# Mutations in a minibinder against a bacterial CHAD domain-containing protein

Target, a bacterial CHAD domain-containing protein: MSAAEPGQAVRQRALQECRSITAALSFTDDPHASIHAARKAIRRLRALLGLVQHPALDLEDADRRLQRLGDSLSDLRDAHVVVRAAVYLQDSHAADAWPAIIARLTQRRDRLLQQSLQRDPGFERRLRRVVIVQEQLAAQPWAKLRRSALRSNLERSQRRAEKAAQRASDDGGAEAIHRWRRKVRRLRMQLDVAHALHLHAGKRQASAGDAKALHRLSDALGQQQDLQLLHNLVRAMPAAHGKARVLEQLRNAQHAG

Starting binder: MFFLLFDDGDVDDWFEELIIFFALTFPRFERSGIDVEELKRKMRRLLKEIGFTEEQIDEILNV

Co-folded model of the target and the binder:
């Protein structure tokens, strides 16, 4: 379809994520869902900034501000996560002590939120930091960005995630697993952006294996991803009469193009 | 188990992300000469420790 350079689409997407962060931090009914949504939007925006790094773009200060903004929400997020973990354990292990523990953790969470709001009423200071990031990103020379730079940055993120996977498989420790998870999540967010920007793997002919894998991910869209997901789900089902025939039909549909 | 619970509560995202990751990664590792079957054995043990079911692990590693 379009062969246009990605700068305008990247700019629009970056500014949309800034609006998403602002909307989340402006609260509606559930402040913990809002904090969760804000942290996710920050992660998506930071992943986008990593994907579009280019010598002509000065994104480091914006990324650092986003990191600090995300960090400023960490205690609130952690306080909610431990409440959720305690509820899960209560449902799984049904001990008499859990209701009191959950109540204490909930009170702690609510106190931390109130303290944060006292220091930053309405999250006004945090919202102003988002405005600064938004202004910085809007001013960048996005027209200089080329698809080849995005592909190069994506390849680098892929290699970092692969290295983290190897380290986690070798080490098995919690720190290595956490690092691997962060790299995979960042890579997936970058792949979502690449798909939205129509960065198809066919720009340079890769090996057959590379091309197929990239097409599946670049087409996070409908047809081929839906067929592969269906195939994977059917393959994972218990052995049953007729399953092999269904799998054959799915393979045929995937190859018939 | 606890690791999946504490990862921002997005367990379903982690599962889907790993399916995509290994779909990209195994072909690249094969071309590099890495023993993918040994890596799959190591990863199965790790994914069990993380808390995925055998059905989920089959899906993650068989793409």
């Amino acid at each position: 379809m379009s062969a246009a350079e990605p700068g305008q689409a990247v700019r629009q997407r970056a500014l949309q994520e800034c609006r998403s962060i602002t909307a989340a931090l402006s609260f509606t009914d559930d402040p913990h869902a809002s904090i969760h949504a804000a942290r996710k939007a920050i992660r998506r925006l930071r992943a986008l900034l990593g994907l579009v790094q280019h010598p002509a773009l000065d994104l480091e200060d914006a990324d650092r501000r986003l990191q600090r903004l995300g960090d400023s929400l960490s205690d609130l997020r952690d306080a909610h996560v431990v409440v959720r973990a305690a509820v899960y354990l209560q449902d799984s292990h049904a001990a008499d002590a859990w209701p009191a523990i959950i109540a204490r953790l909930t009170q702690r969470r609510d106190r931390l939120l109130q303290q944060s709001l006292q220091r930053d009423p309405g999250f006004e200071r945090r919202l102003r930091r988002v405005v600064i990031v938004q202004e910085q990103l809007a001013a960048q020379p996005w027209a200089k960005l080329r698809r080849s730079a995005l592909r190069s940055n994506l390849e680098r993120s892929q290699r970092r995630a692969e290295k983290a996977a190897q380290r986690a498989s070798d080490d098995g420790g919690a720190e290595a697993i956490h690092r691997w998870r962060r790299k995979v999540r960042r890579l997936r967010m970058q792949l979502d952006v690449a798909h939205a920007l129509h960065l198809h793997a066919g720009k340079r002919q890769a090996s057959a294996g590379d091309a197929k894998a990239l097409h599946r991910l670049s087409d996070a869209l409908g047809q081929q991803q839906d067929l592969q997901l269906l195939h994977n789900l059917v393959r994972a089902m218990p052995a049953a009469h007729g399953k092999a025939r269904v799998l054959e039909q799915l393979r045929n549909a995937q190859h018939a193009g | 188990m606890f690791f999946l619970l504490f990862d921002d509560g997005d367990v379903d995202d982690w599962f889907e992300e790993l399916i995509i990751f290994f779909a990209l990664t195994f072909p690249r590792f094969e071309r590099s000469g890495i023993d993918v079957e040994e890596l799959k054995r190591k990863m199965r043990r790790l994914l069990k420790e993380i808390g995925f079911t055998e059905e989920q692990i089959d899906e993650i590693l068989n793409v």

All structures and binding outcomes described here were computed by a predictive model, and none was measured.

## F to L at position 6, E to D at position 17, E to K at position 49

This triple mutant scored above the starting binder and became the template for further mutation. In binder helix 1, L6 lay against target V81, whereas F6 had met A85. In helix 2, the shorter D17 kept the salt bridge to target R188 but gave up contacts with R181 and R185. In helix 3, K49 hydrogen-bonded to the backbone of target G172, which E49 had only grazed. The binder also moved, and no single mutation could be credited.

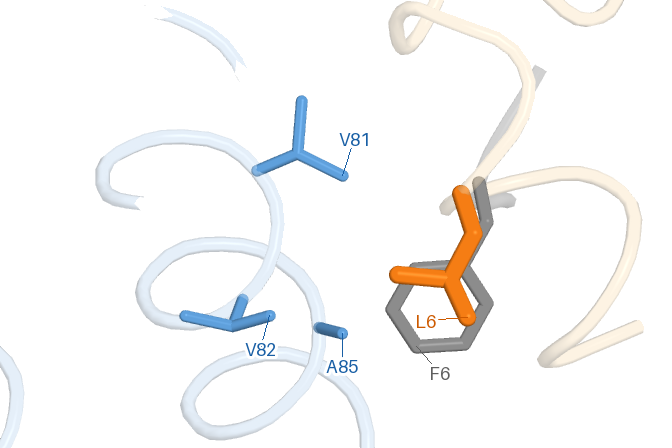
F to L at binder position 6 near target V81, V82 and A85, with the old side chain gray, the new one orange and target residues blue. Dashes in these pictures mark polar contacts in a single prediction; the discussion ignores those that don't recur across predictions.

## V to P at position 11

Proline in the loop before helix 2 scored above the template and was carried forward. Neither residue made a lasting target contact, so direct contacts did not explain the gain. Proline restricts the backbone and may have steadied this acidic loop as the binder repositioned.

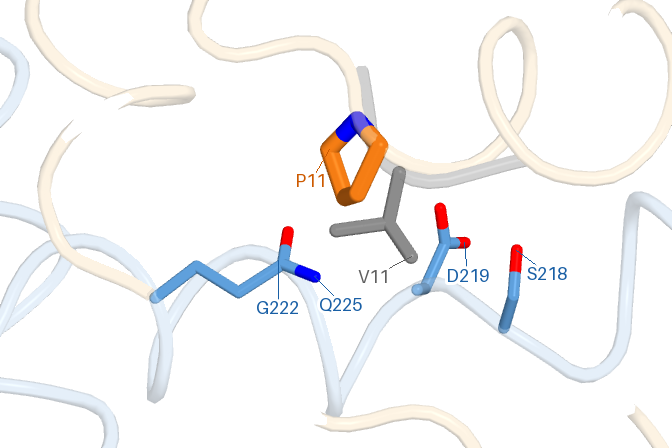
V to P at position 11, with the old binder overlaid on the new pose, near target S218, D219, G222 and Q225.

## F to L at position 2, L to R at position 46, F to Y at position 52

The combination scored far below the template and could not be placed reliably on the target. Binder F2 and F52 had lacked stable contacts, but L46 in helix 3 had rested on target A168, I177 and W180. A charge on that nonpolar patch was a plausible cause, although it was not tested alone.

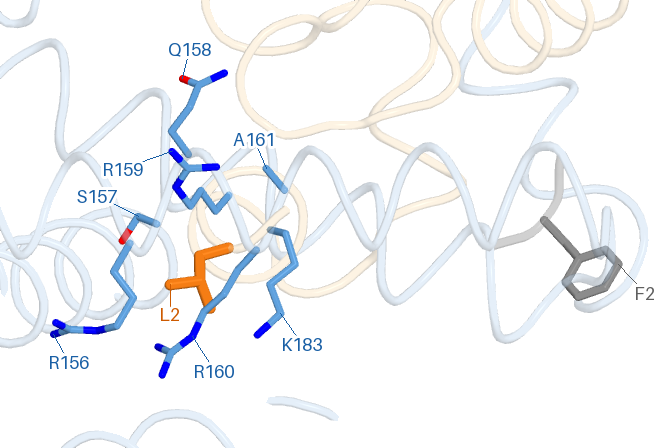
F to L at position 2, overlaid on the template pose, with target R156 through A161 and K183.

## E to L at position 16, R to N at position 28

These helix 2 mutations scored far below the template, leaving the binding geometry uncertain. Binder E16 had formed a salt bridge with target R188, and binder R28 had paired with target E155 and E162. Neutral replacements could form neither pairing, so lost charge complementarity probably contributed.

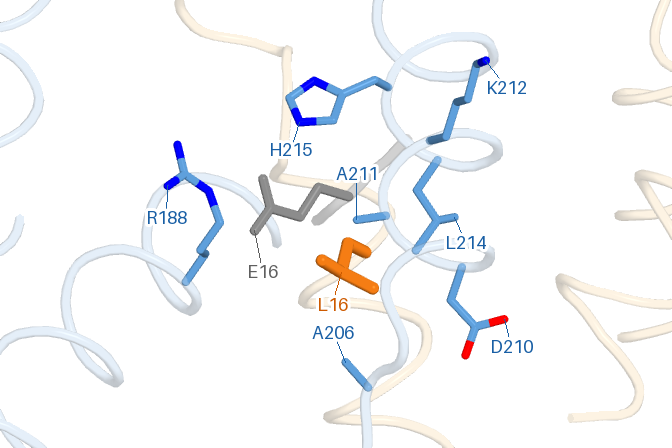
E to L at position 16, with target residues including R188, D210 and L214.

## L to I at position 5, D to W at position 10, G to H at position 51

This mutant scored below the template. Binder L5 had brushed target V81, while I5 made no persistent contact, and W10 forfeited the loop's salt bridge to target K40. Binder H51, in another loop, gained contacts with target Q224, H255 and G257 and a hydrogen bond to the Q254 backbone.

As the binder moved, its F2 reached target Y88, but its F3 left target I177, and its D13 and D17 lost salt bridges to target K40 and R181. The new contacts apparently did not offset these losses.

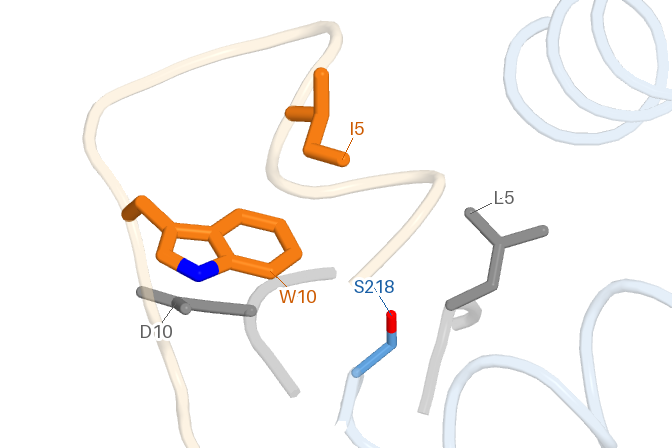
L to I at position 5 and D to W at position 10, with the old binder overlaid on the new pose, near target S218.

## F to N at position 21

Asparagine at this helix 2 position scored far below the template and yielded no dependable complex. Binder F21 had nestled among target A161, E162, A165, W180, V184 and L187. A small polar amide was presumably a poor substitute for a ring covering this mostly hydrophobic surface.

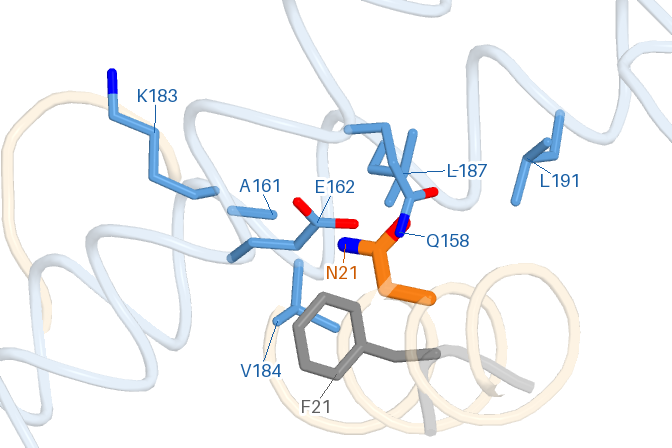
F to N at position 21, overlaid on the template pose, with target residues including A161, V184 and L187.

## F to I at position 15

The isoleucine mutant scored far below the template. F15, in binder helix 2, had no regular target partner, whereas I15 touched target L214 and L217 in an altered pose that separated binder F3 from target I177. The ring may have supported the binder's own fold, although the contacts did not establish this.

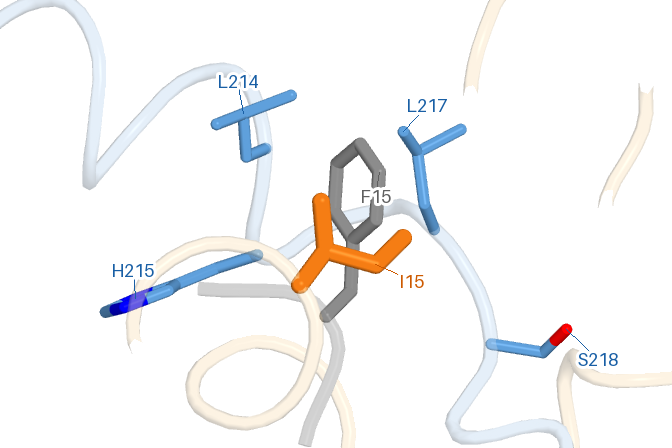
F to I at position 15, with target L214, H215, L217 and S218.

## F to Y at position 15, F to L at position 29, L to Y at position 46

Together, these mutations scored far below the template, and no credible placement emerged. Binder F15 had not engaged the target, F29 had leaned on target E162 and Q166, and L46 had covered target A168, I177 and W180. Tyrosine may have been too large or polar at position 46, as arginine may have been, but the other mutations could also have been responsible.

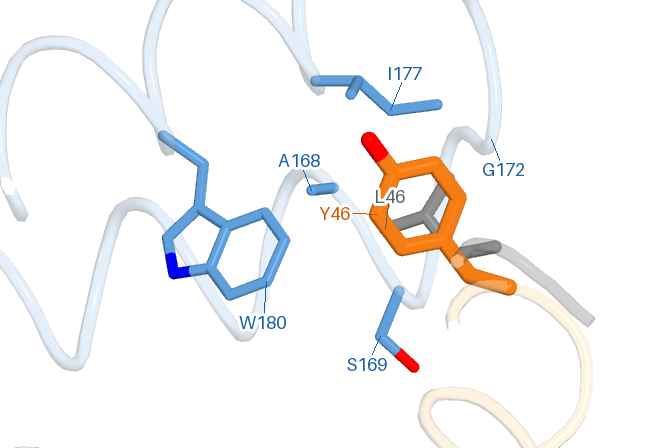
L to Y at position 46, with target A168, S169, G172, I177 and W180.

## L to K at position 4, E to A at position 16, I to T at position 19

The resulting binder scored below the template. Position 4 stayed out of contact. In helix 2, A16 met target L214 in place of the salt bridge to R188, and T19 lost the faint contact of I19 with target L214. The binder's F3 and D13 also parted from target I177 and K40. Losing the E16 charge was again a possible, unisolated cause.

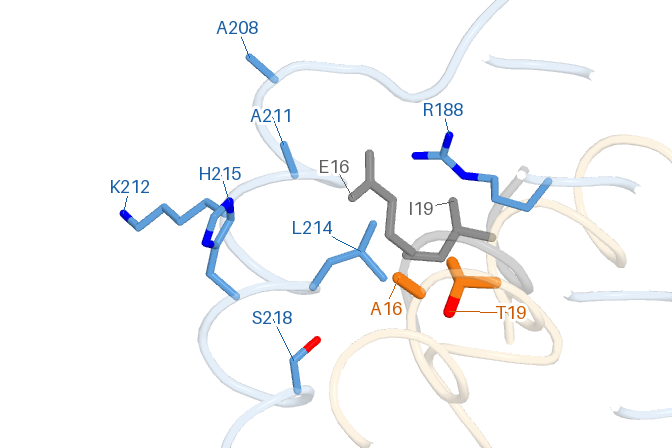
E to A at position 16 and I to T at position 19, with target residues including R188 and L214.

## D to Q at position 7

Glutamine in the loop after helix 1 scored far below the template. Binder D7 had made a backbone hydrogen bond with target R77, while Q7 only skimmed target R84 and D219. Binder F2 gained target Y88, but F3 lost target I177. The short, acidic aspartate may have helped position the loop beside the target's arginines.

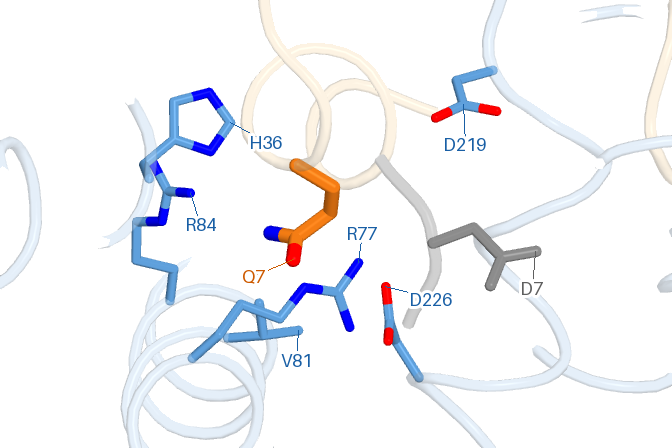
D to Q at position 7, with the old binder overlaid on the new pose, near target R77, R84 and D219.

## D to Y at position 7

Tyrosine at the same site also scored far below the template. It settled against target D219 without the hydrogen bond to R77. Although binder F2 picked up target Y88, L89 and L227, binder F3, D13 and D17 lost their respective contacts with target I177, K40 and R181. Both replacements were larger and neutral, suggesting that aspartate's size, charge or both mattered.

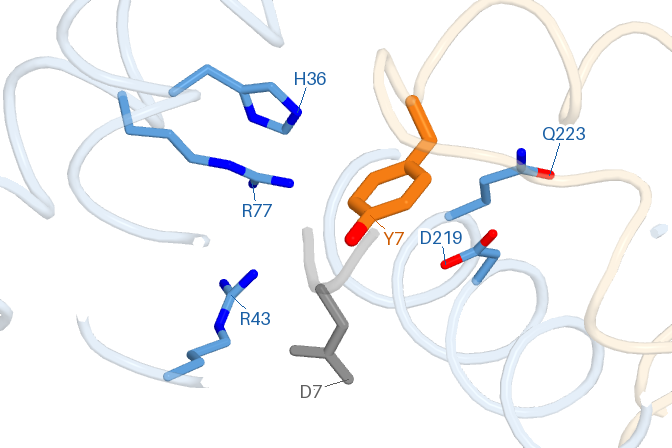
D to Y at position 7, with the old binder overlaid on the new pose, near target R43, R77 and D219.

## F to L at position 2, F to L at position 21, G to L at position 51

The triple leucine mutant scored far below the template, with its position on the target unresolved. Of the replaced binder residues, only F21 had made sustained contacts, including with target W180 and V184. Leucine may have underfilled that site despite being hydrophobic, though losing the flexible loop glycine could also have hurt.

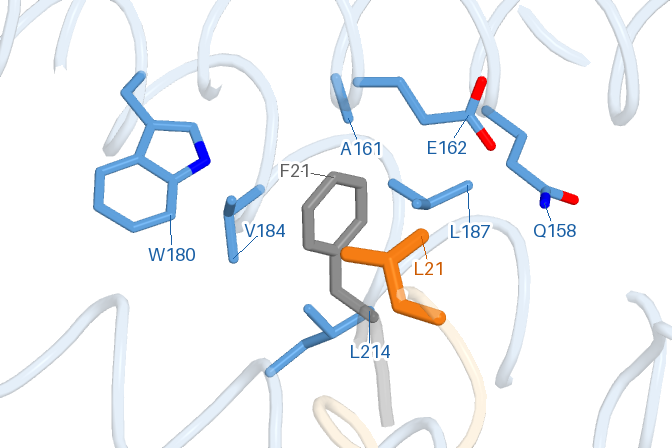
F to L at position 21, with target residues including A161, W180 and V184.

## D to Q at position 12, I to V at position 20

This helix 2 pair scored above the template and was retained. Position 12 remained out of contact, and V20 lay against target R188 as I20 had. The binder resettled, bringing its L5 onto target A85, its K49 onto target I177, and its D7 into a backbone hydrogen bond with target R84. The benefit therefore seemed indirect and could not be assigned to either mutation.

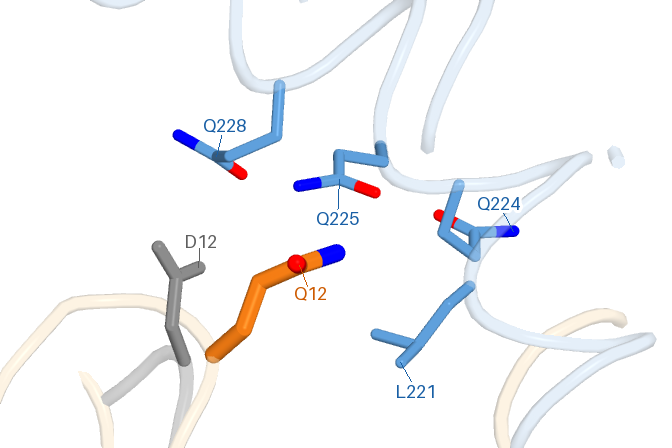
D to Q at position 12, with the old binder overlaid on the new pose, near target L221, Q224, Q225 and Q228.

## L to Y at position 5, F to W at position 21

The enlarged side chains scored far below the new template. Binder L5 had contacted target A85, Y88 and L89, none of which Y5 retained. W21 preserved the contacts of F21 and added a hydrogen bond to target Q158, yet binder F3 left target I177 and H178, and binder D7 left target R84. Extra bulk at either site may have displaced helix 1.

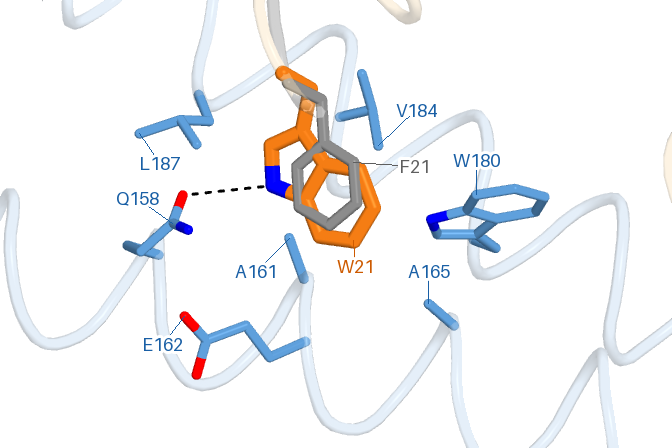
F to W at position 21, with the old binder overlaid on the new pose, near target Q158, W180 and V184.

## L to R at position 18, I to Y at position 50

This double mutant scored far below the template and gave no trustworthy arrangement. Binder L18 in helix 2 and I50 in helix 3 had both pressed against target W180, also reaching target V184 and I177, respectively. Adding a charge and a bulky ring probably disrupted this hydrophobic cluster.

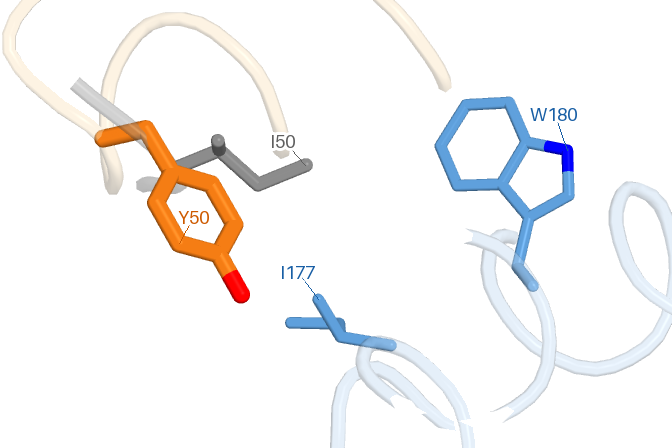
I to Y at position 50, overlaid on the template pose, with target I177 and W180.

## L to Y at position 24, F to H at position 29

With these helix 2 mutations, the binder scored far below the template. Y24 kept the contact of L24 with target L191 but exchanged G209 for Q158 and L187. H29 hydrogen-bonded to target E162 but lost Q166. Binder L46 gained target S169, while binder L5 came away from target A85, Y88 and L89, suggesting that local gains had cost packing elsewhere.

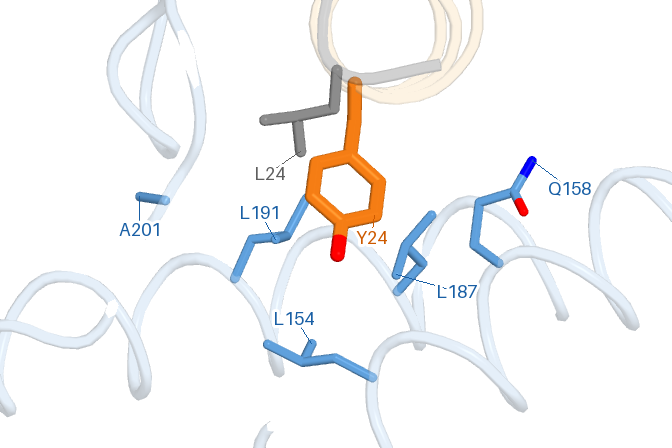
L to Y at position 24, with the old binder overlaid on the new pose, near target Q158, L187 and L191.

## L to Y at position 5, A to P at position 23, E to T at position 59

This set scored far below the template. Binder Y5 met target Q225 instead of A85, Y88 and L89. P23 lost target A213, and T59 in helix 4 lost slight contacts with target R216 and A220. Binder F3 also released target H178, and binder D7 released target R84 and R181. Proline may have distorted helix 2, or tyrosine may again have fitted poorly.

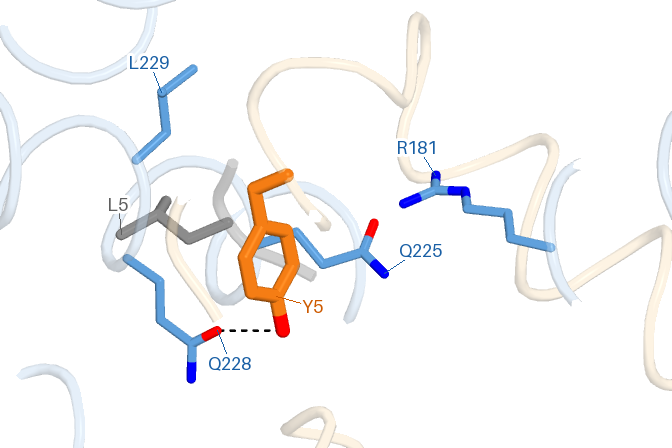
L to Y at position 5, with the old binder overlaid on the new pose, near target R181, Q225, Q228 and L229.

## The final design and the target's preferences

The best design scored far above the starting binder, with a confidently predicted interface. It carried F to L at position 6, V to P at position 11, D to Q at position 12, E to D at position 17, I to V at position 20 and E to K at position 49.

Final binder: MFFLLLDDGDPQDWFEDLIVFFALTFPRFERSGIDVEELKRKMRRLLKKIGFTEEQIDEILNV

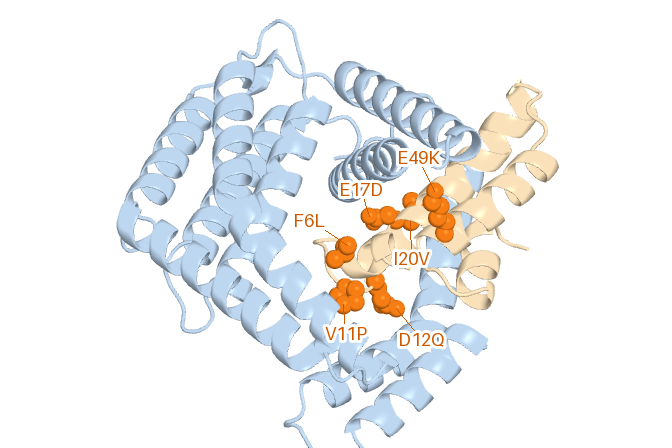
The final complex, with the target pale blue, the binder pale orange and side chains that differ from the start as orange spheres.

The predictions favored a hydrophobic center around target I177, W180 and V184, covered by phenylalanine at binder position 21 and aliphatic residues at 18, 46 and 50. Of these, only position 21 was mutated alone. In helix 1, they favored F3 against target I177 and H178, and L5 against target A85, Y88 and L89, contacts that lower-scoring mutants repeatedly lost.

Around this center, the predictions favored complementary charges. Binder D7, D8, D10, D13 and D17 faced the basic surface formed by target R39, K40, R43, R181, R185 and R188, while binder R28 paired with target E155 and E162. Proline at binder position 11 and phenylalanine at 15 were preferred even without direct contacts.

The predictions argued against replacing D7, F15 or F21 and, less conclusively, against neutralizing E16 or R28, adding charge or bulk to the hydrophobic contacts, or placing proline at position 23. New contacts were generally not favored when they came at the expense of established ones.